Side-chain replacements in a minibinder against urease subunit gamma

The target was urease subunit gamma: MHFTQREQDKLMLVIAADLARRRQQRGLKLNYPEAVAIISFELLEGARDGKTVAELMSYGKQILNEDDVMEGVADMLTEMEIEATFPDGTKLITVHHPIV

The starting design was a minibinder of 94 residues: SRIKAEHILALFVLVDKIEDIFEESEKEGLSEEEMLRRLKEAVEYVKEKFPNVKKRIVELYEEMVKDVAKPKDSAEKARKKVMKYQRKIGKEPD

Computed backbone of the complex, before any changes:
Amino acid sequence: MHFTQREQDKLMLVIAADLARRRQQRGLKLNYPEAVAIISFELLEGARDGKTVAELMSYGKQILNEDDVMEGVADMLTEMEIEATFPDGTKLITVHHPIV
Amino acid sequence: SRIKAEHILALFVLVDKIEDIFEESEKEGLSEEEMLRRLKEAVEYVKEKFPNVKKRIVELYEEMVKDVAKPKDSAEKARKKVMKYQRKIGKEPD
């Protein structure tokens, strides 16, 4: 069985996000790539669940708060862009200040 | 764009390894030379496992490990430097 590069990236993202969530559950503050992995995963799943781009731009701000992350991570993430597959095609999601 | 996930995953792994090295140094008192050696090994590991990471981002990895290996930095200062490089890497265009 062969996975495309896009499929491989999604599988690795799922693993990274899952590990980051396990660390969060243990009480660890998330670093920058951990936060990005979680937010990216939730946005991709939301698109597959049928949320619109507009809903995901709002939802993306609700996934992590400032207390979930290490000092300075929220300020580092001024904007996230992710390309996601929706039922009606591939679209770009831009979330401004996803951690508040 | 299509390679962005790999860059985040590479950074994820690299930062994990750097933190392990910092913890080892706190316990054992590693010299600057030993710190730099272990940090360079971590970068080489990530380069091997993520061969599609852009040359510019690899250069930032290499710059980071030289900067954080300095013996006079407190652990807090070294970790702040790692955070600054994470920001630089996250801002790199695809």

All structures and binding effects described here were computed predictions, and none was measured in an experiment.

The first step examined Q86D+G90R in the binder's fourth helix, and predicted binding was diminished. Binder Q86 had hydrogen-bonded to the backbone of target Y32, while G90 only grazed that tyrosine. The variant could not be placed reliably on the target and was dropped. Aspartate may have been too short to keep the bond, or arginine too bulky for its spot.

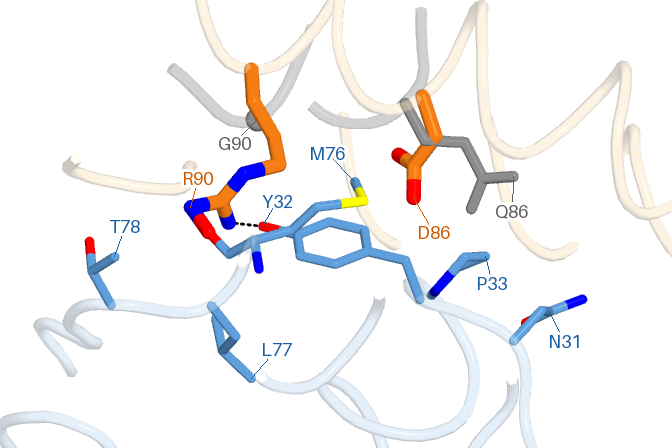
Q86D+G90R near target Y32, P33 and M76, with old side chains in gray, new ones in orange and target residues in blue. The close-ups each come from a single predicted structure, whose polar contacts are dashed; the text counts only contacts that most of the models share.

The I8K+F12M variant's affinity was estimated to be far lower than that of the running best, still the starting design. In the binder's first helix, I8 had rested against target Y32, P33 and V36, and F12 against target A16, L19, P33 and E34. No dependable bound structure emerged. Putting a charge on a greasy surface and removing a broad aromatic ring could each have been costly.

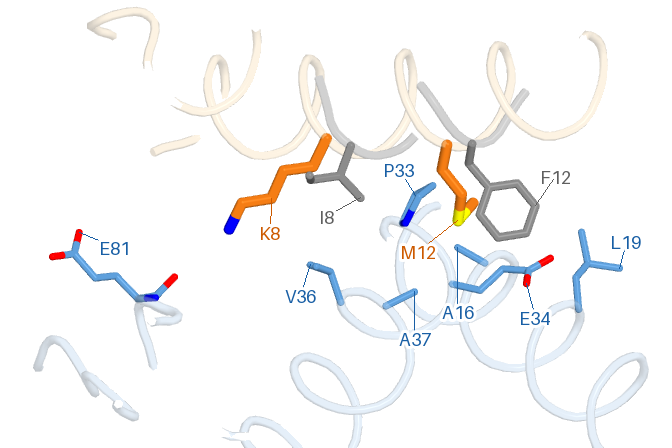
I8K+F12M beside target A16, L19, P33 and V36.

Under L39M, predicted binding was essentially unaffected. This position in the binder's second helix made no lasting contact with the target as either leucine or methionine, which fitted the neutral result. Binder I3 picked up contacts with target V36 and M80 without evident benefit, and the replacement was not kept.

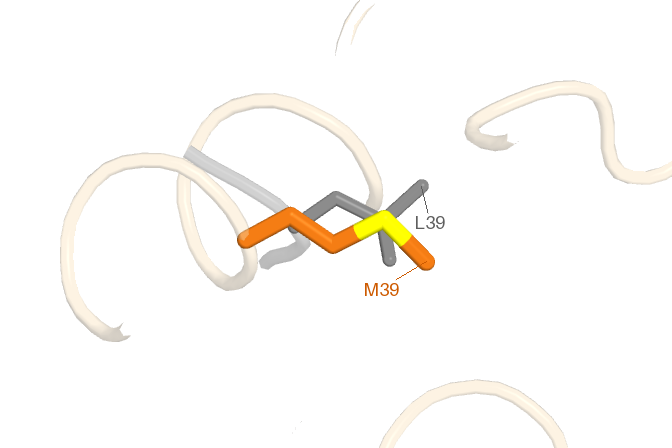
L39M, with no target residue near enough to be drawn.

With L9Y+Q86D, affinity was expected to decrease. Binder L9, in the first helix, had lain against target M12, and the hydrogen-bonding Q86 was again replaced. The variant's position on the target was uncertain, and it was set aside. Both losing pairs containing Q86D cast suspicion on that replacement, though neither tested it alone.

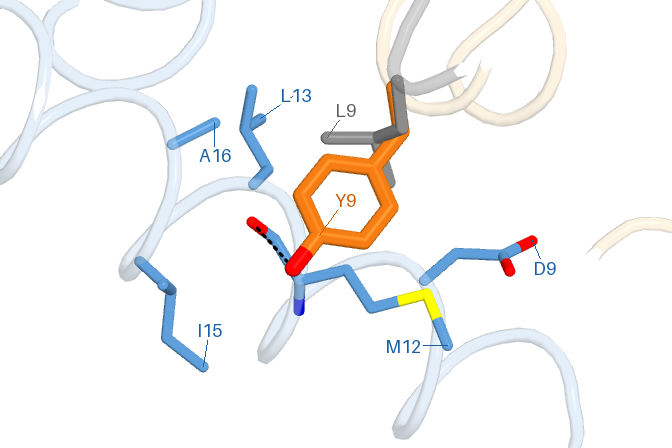
L9Y near target D9, M12 and L13.

The next step examined Q86W by itself, and modelled binding was diminished, so the glutamine stayed. There was no trustworthy complex to inspect, but this time the loss belonged to binder position 86. A large, rigid indole probably could not reproduce the bond that glutamine's slender amide made to the backbone of target Y32.

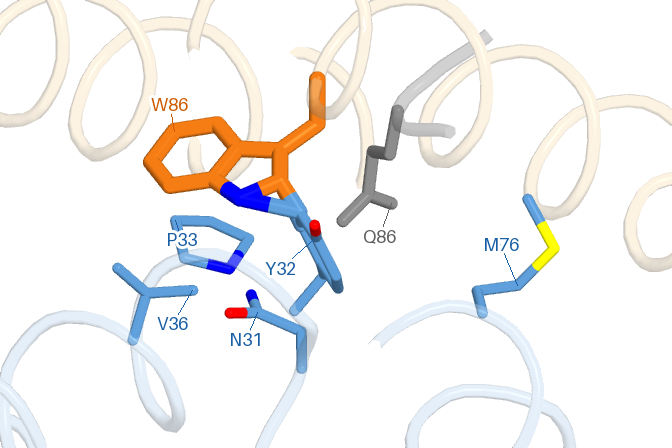
Q86W beside target N31, Y32 and M76.

The affinity of L9V+D16Y was estimated to be lower than that of the running best, which remained in place. Along the binder's first helix, L9 had touched target M12, and D16 had formed a salt bridge with target R23. The new contacts could not be established. Valine has less reach than leucine and tyrosine lacks aspartate's negative charge, so either replacement might have been responsible.

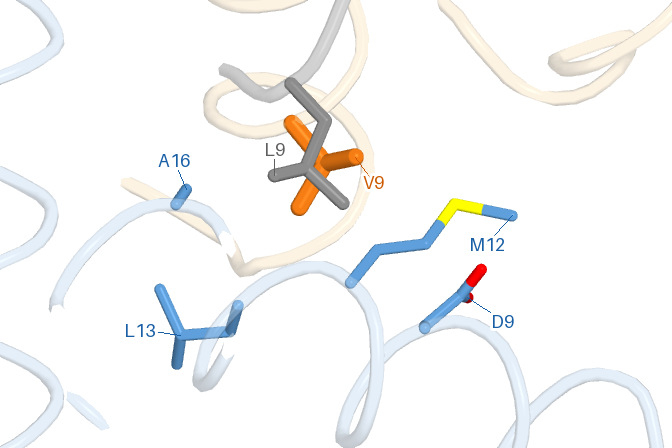
L9V near target M12, L13 and A16.

Under G90A+D94Q, predicted binding was far better, and this variant became the running best. Binder A90 now packed against target Y32, which glycine had only brushed. At the binder's C-terminus, Q94 lightly touched the same tyrosine, whereas D94 had had no steady partner. Elsewhere, binder I3 gained packing with target V36 and a backbone hydrogen bond with target E81, although binder E6 came close to the like-charged target D9.

Alanine adds a methyl group and favors a helix more than glycine does, so it plausibly filled a small gap while steadying the fourth helix. Removing the charge at binder position 94 may also have helped, and the credit could not be divided.

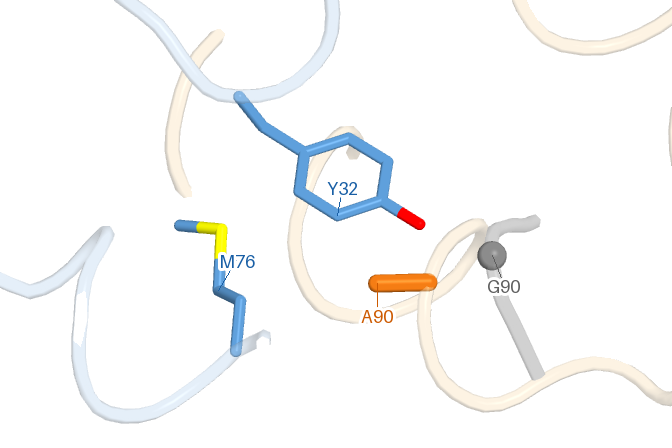
G90A beside target Y32 and M76.

With F12W+M83D added to that design, affinity was expected to fall sharply. Binder F12 had covered the patch around target A16, L19 and P33, while M83, in the fourth helix, had nestled against target M70, V73 and M76. The variant found no convincing binding arrangement and was discarded. Tryptophan may have overfilled the first patch, and aspartate would likely have paid heavily for shedding water at the second.

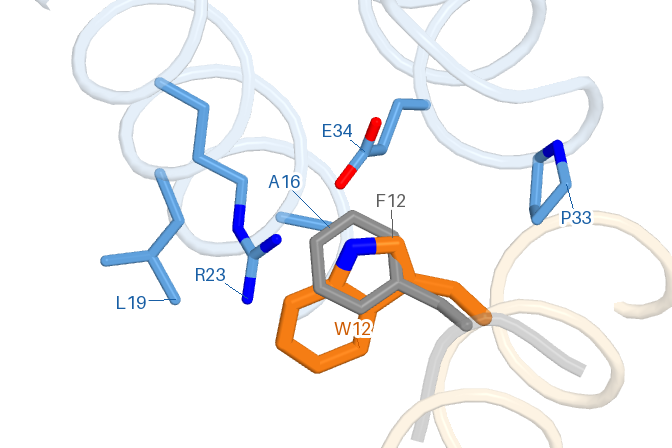
F12W near target A16, L19, R23 and P33.

The following step examined L9H+R87I, and computed binding was greatly diminished. Binder L9 had contacted target D9 and M12. Binder R87, in the fourth helix, had hydrogen-bonded to the backbone of target G72 and leaned on target M76. Histidine is more polar than leucine, and isoleucine's side chain cannot donate a hydrogen bond, but without a reliable structure these were only possible causes. Neither replacement was kept.

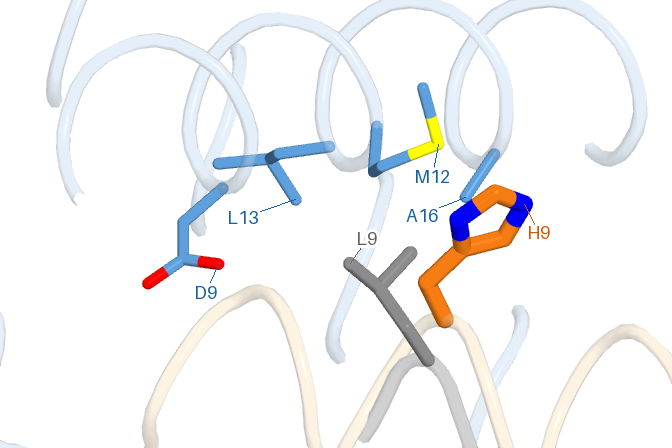
L9H near target D9, M12 and L13.

The Q86I variant's affinity was estimated to be far lower than that of the running best, and it too was dropped. Binder Q86 had by now been packing against target Y32 and M76 as well as bonding to the Y32 backbone. Where isoleucine would sit remained unclear. Together with Q86W, the result suggested that hydrophobic bulk was no substitute for a well-placed amide, even among greasy neighbors.

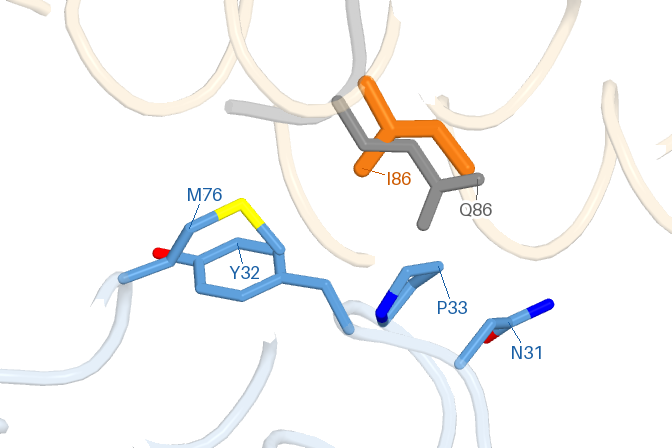
Q86I beside target Y32, P33 and M76.

Under L9W+R87T, predicted binding was far worse, leaving the running best unchanged. No well-defined complex was obtained. Tryptophan may have crowded the place binder L9 had occupied against target D9 and M12, while threonine was probably too short to reach target G72 and M76 as arginine had.

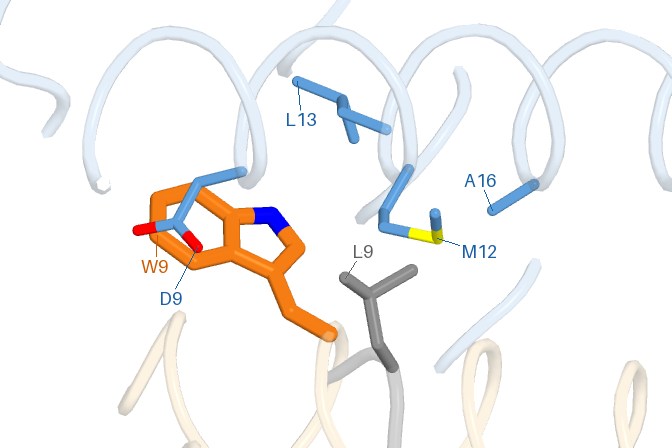
L9W near target D9, M12 and A16.

With S1G, affinity was expected to stay about where it was. Serine at the binder's N-terminus had only skimmed the target strand at E79, M80 and E81, and glycine made a backbone-to-backbone hydrogen bond with target E81. Perhaps glycine's extra flexibility offset the new bond. The serine was retained.

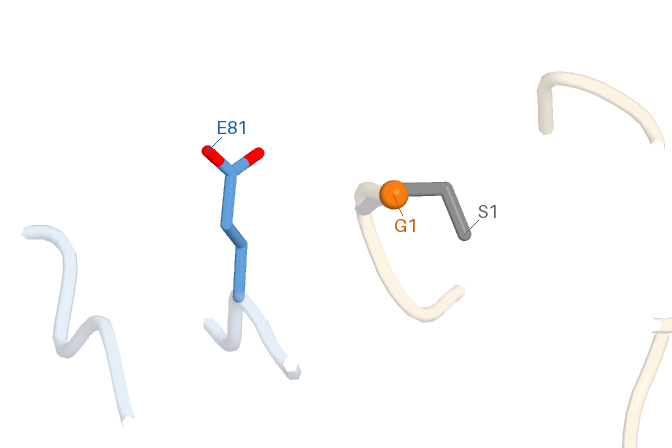
S1G beside target E81.

Next, F12V+R87Y was examined, and modelled binding was greatly diminished. The variant had no credible placement and was not carried forward. Valine probably could not span the surface from target A16 to P33 that binder F12 had covered, and a stiff tyrosine may have missed the bond from binder R87 to target G72. Their separate costs were unknown.

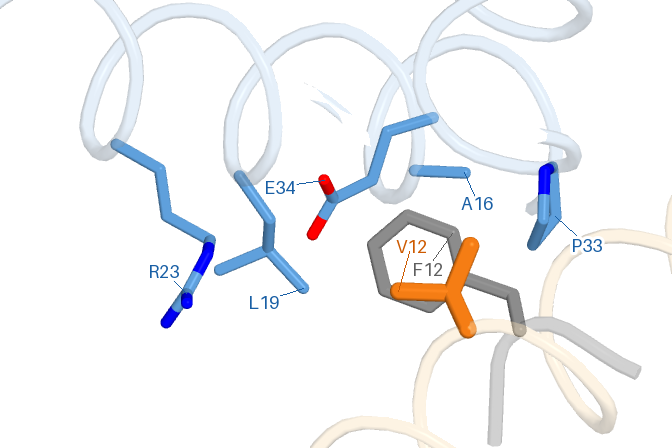
F12V near target A16, L19, P33 and E34.

The A5I variant's affinity was estimated to be higher than that of the running best, and it took over that role. Early in the binder's first helix, alanine had touched only target D9, whereas isoleucine kept that contact and also reached target L13. The larger hydrophobic side chain seemed to fill space that alanine had left open.

It may also have seated the neighboring residues more snugly. Binder S1 gained a backbone hydrogen bond with target E79, binder I3 met target M80, and binder I8 met target A37.

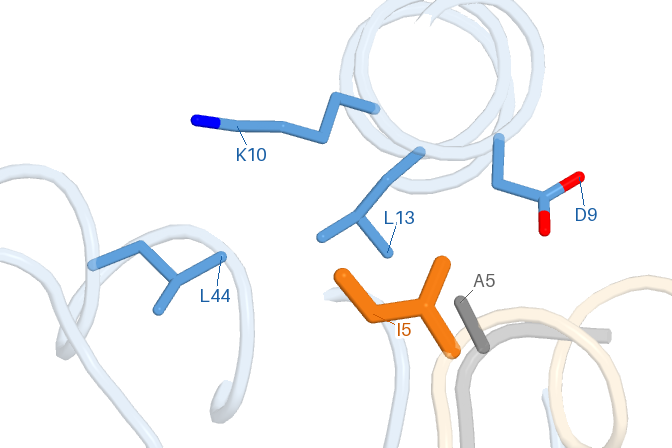
A5I among target D9, K10, L13 and L44.

Under R2V, predicted binding was largely unaffected, and arginine stayed. In the binder's N-terminal loop, R2 had lain against target E81 and L92 and formed a salt bridge with target E83. Valine kept only the L92 contact. Binder S1 also lost its backbone bonds to target E79 and E81, and binder I3 its packing against E81. The contacts did not explain why these losses cost so little.

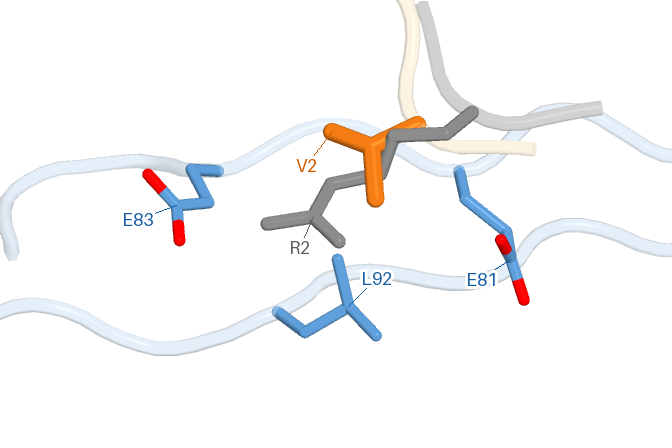
R2V beside target E81, E83 and L92.

With R87L, affinity was expected to decrease, so the replacement was not adopted. Leucine preserved the packing against target M76 but gave up the hydrogen bond to the backbone of target G72. Meanwhile, binder M83 gained a contact with target N31, and binder I8 lost its contact with target A37. The likeliest reading was that arginine's polar tip mattered, in keeping with the losing pairs that had put isoleucine, threonine or tyrosine here.

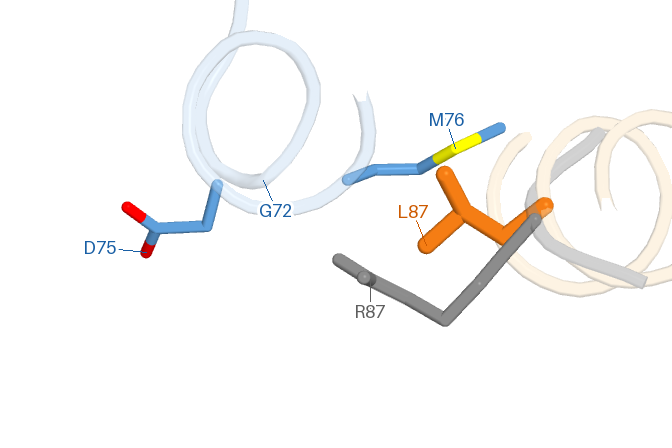
R87L beside target G72, D75 and M76.

S1G was then examined again, now in the design carrying A5I, and computed binding was practically unaffected. Serine and glycine both made backbone hydrogen bonds with target E79 and E81. Such bonds need no side chain, which probably explained the tolerance, and the running best stood.

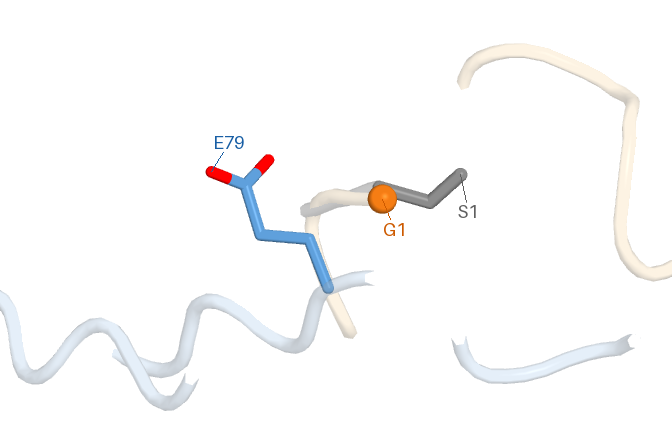
S1G beside target E79.

The best design overall carried A5I+G90A+D94Q and was predicted to bind far better than the start, with a confidently modelled interface: SRIKIEHILALFVLVDKIEDIFEESEKEGLSEEEMLRRLKEAVEYVKEKFPNVKKRIVELYEEMVKDVAKPKDSAEKARKKVMKYQRKIAKEPQ

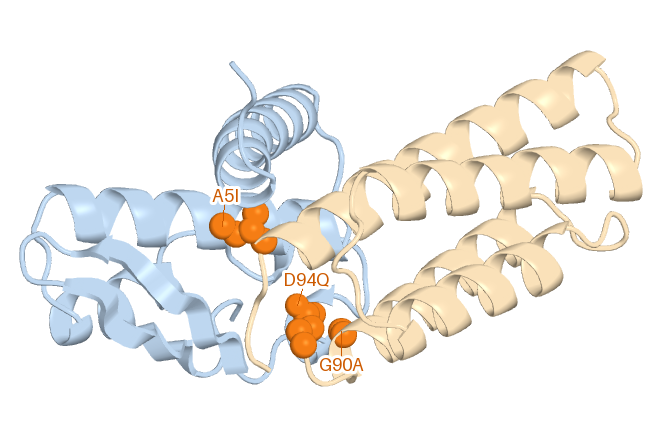
The whole final complex, with the target in pale blue, the binder in pale orange and the side chains that differ from the start as orange spheres.

So what did this target want from a binder? Along the binder's first helix, the predictions favored hydrophobic side chains of fitting size, most clearly isoleucine at position 5, reaching target L13. The best design also kept I8 against target V36 and A37, L9 against target M12, L11 against target Y32 and P33, F12 across target A16, L19 and P33, and an acidic D16 opposite target R23. The case for I8, L9, F12 and D16 rested on paired replacements, and L11 was never varied.

On the binder's fourth helix, the predictions favored side chains that could both pack and hydrogen-bond to the target's backbone, namely Q86 at target Y32 and R87 at target G72. Around them sat a nonpolar M83 against target M70 and M76, and a small A90 against target Y32, which was favored jointly with Q94. The binder's N-terminus lay along the target strand around E81, with I3 supplying packing and a backbone bond, while positions 1 and 2 tolerated the replacements tried.

The clearest things to avoid, by these predictions, were hydrophobic substitutes for binder Q86 and R87. Less certainly, they also argued against adding charge at binder positions 8 and 83, giving up the salt bridge at 16, or changing the size and shape of L9 and F12.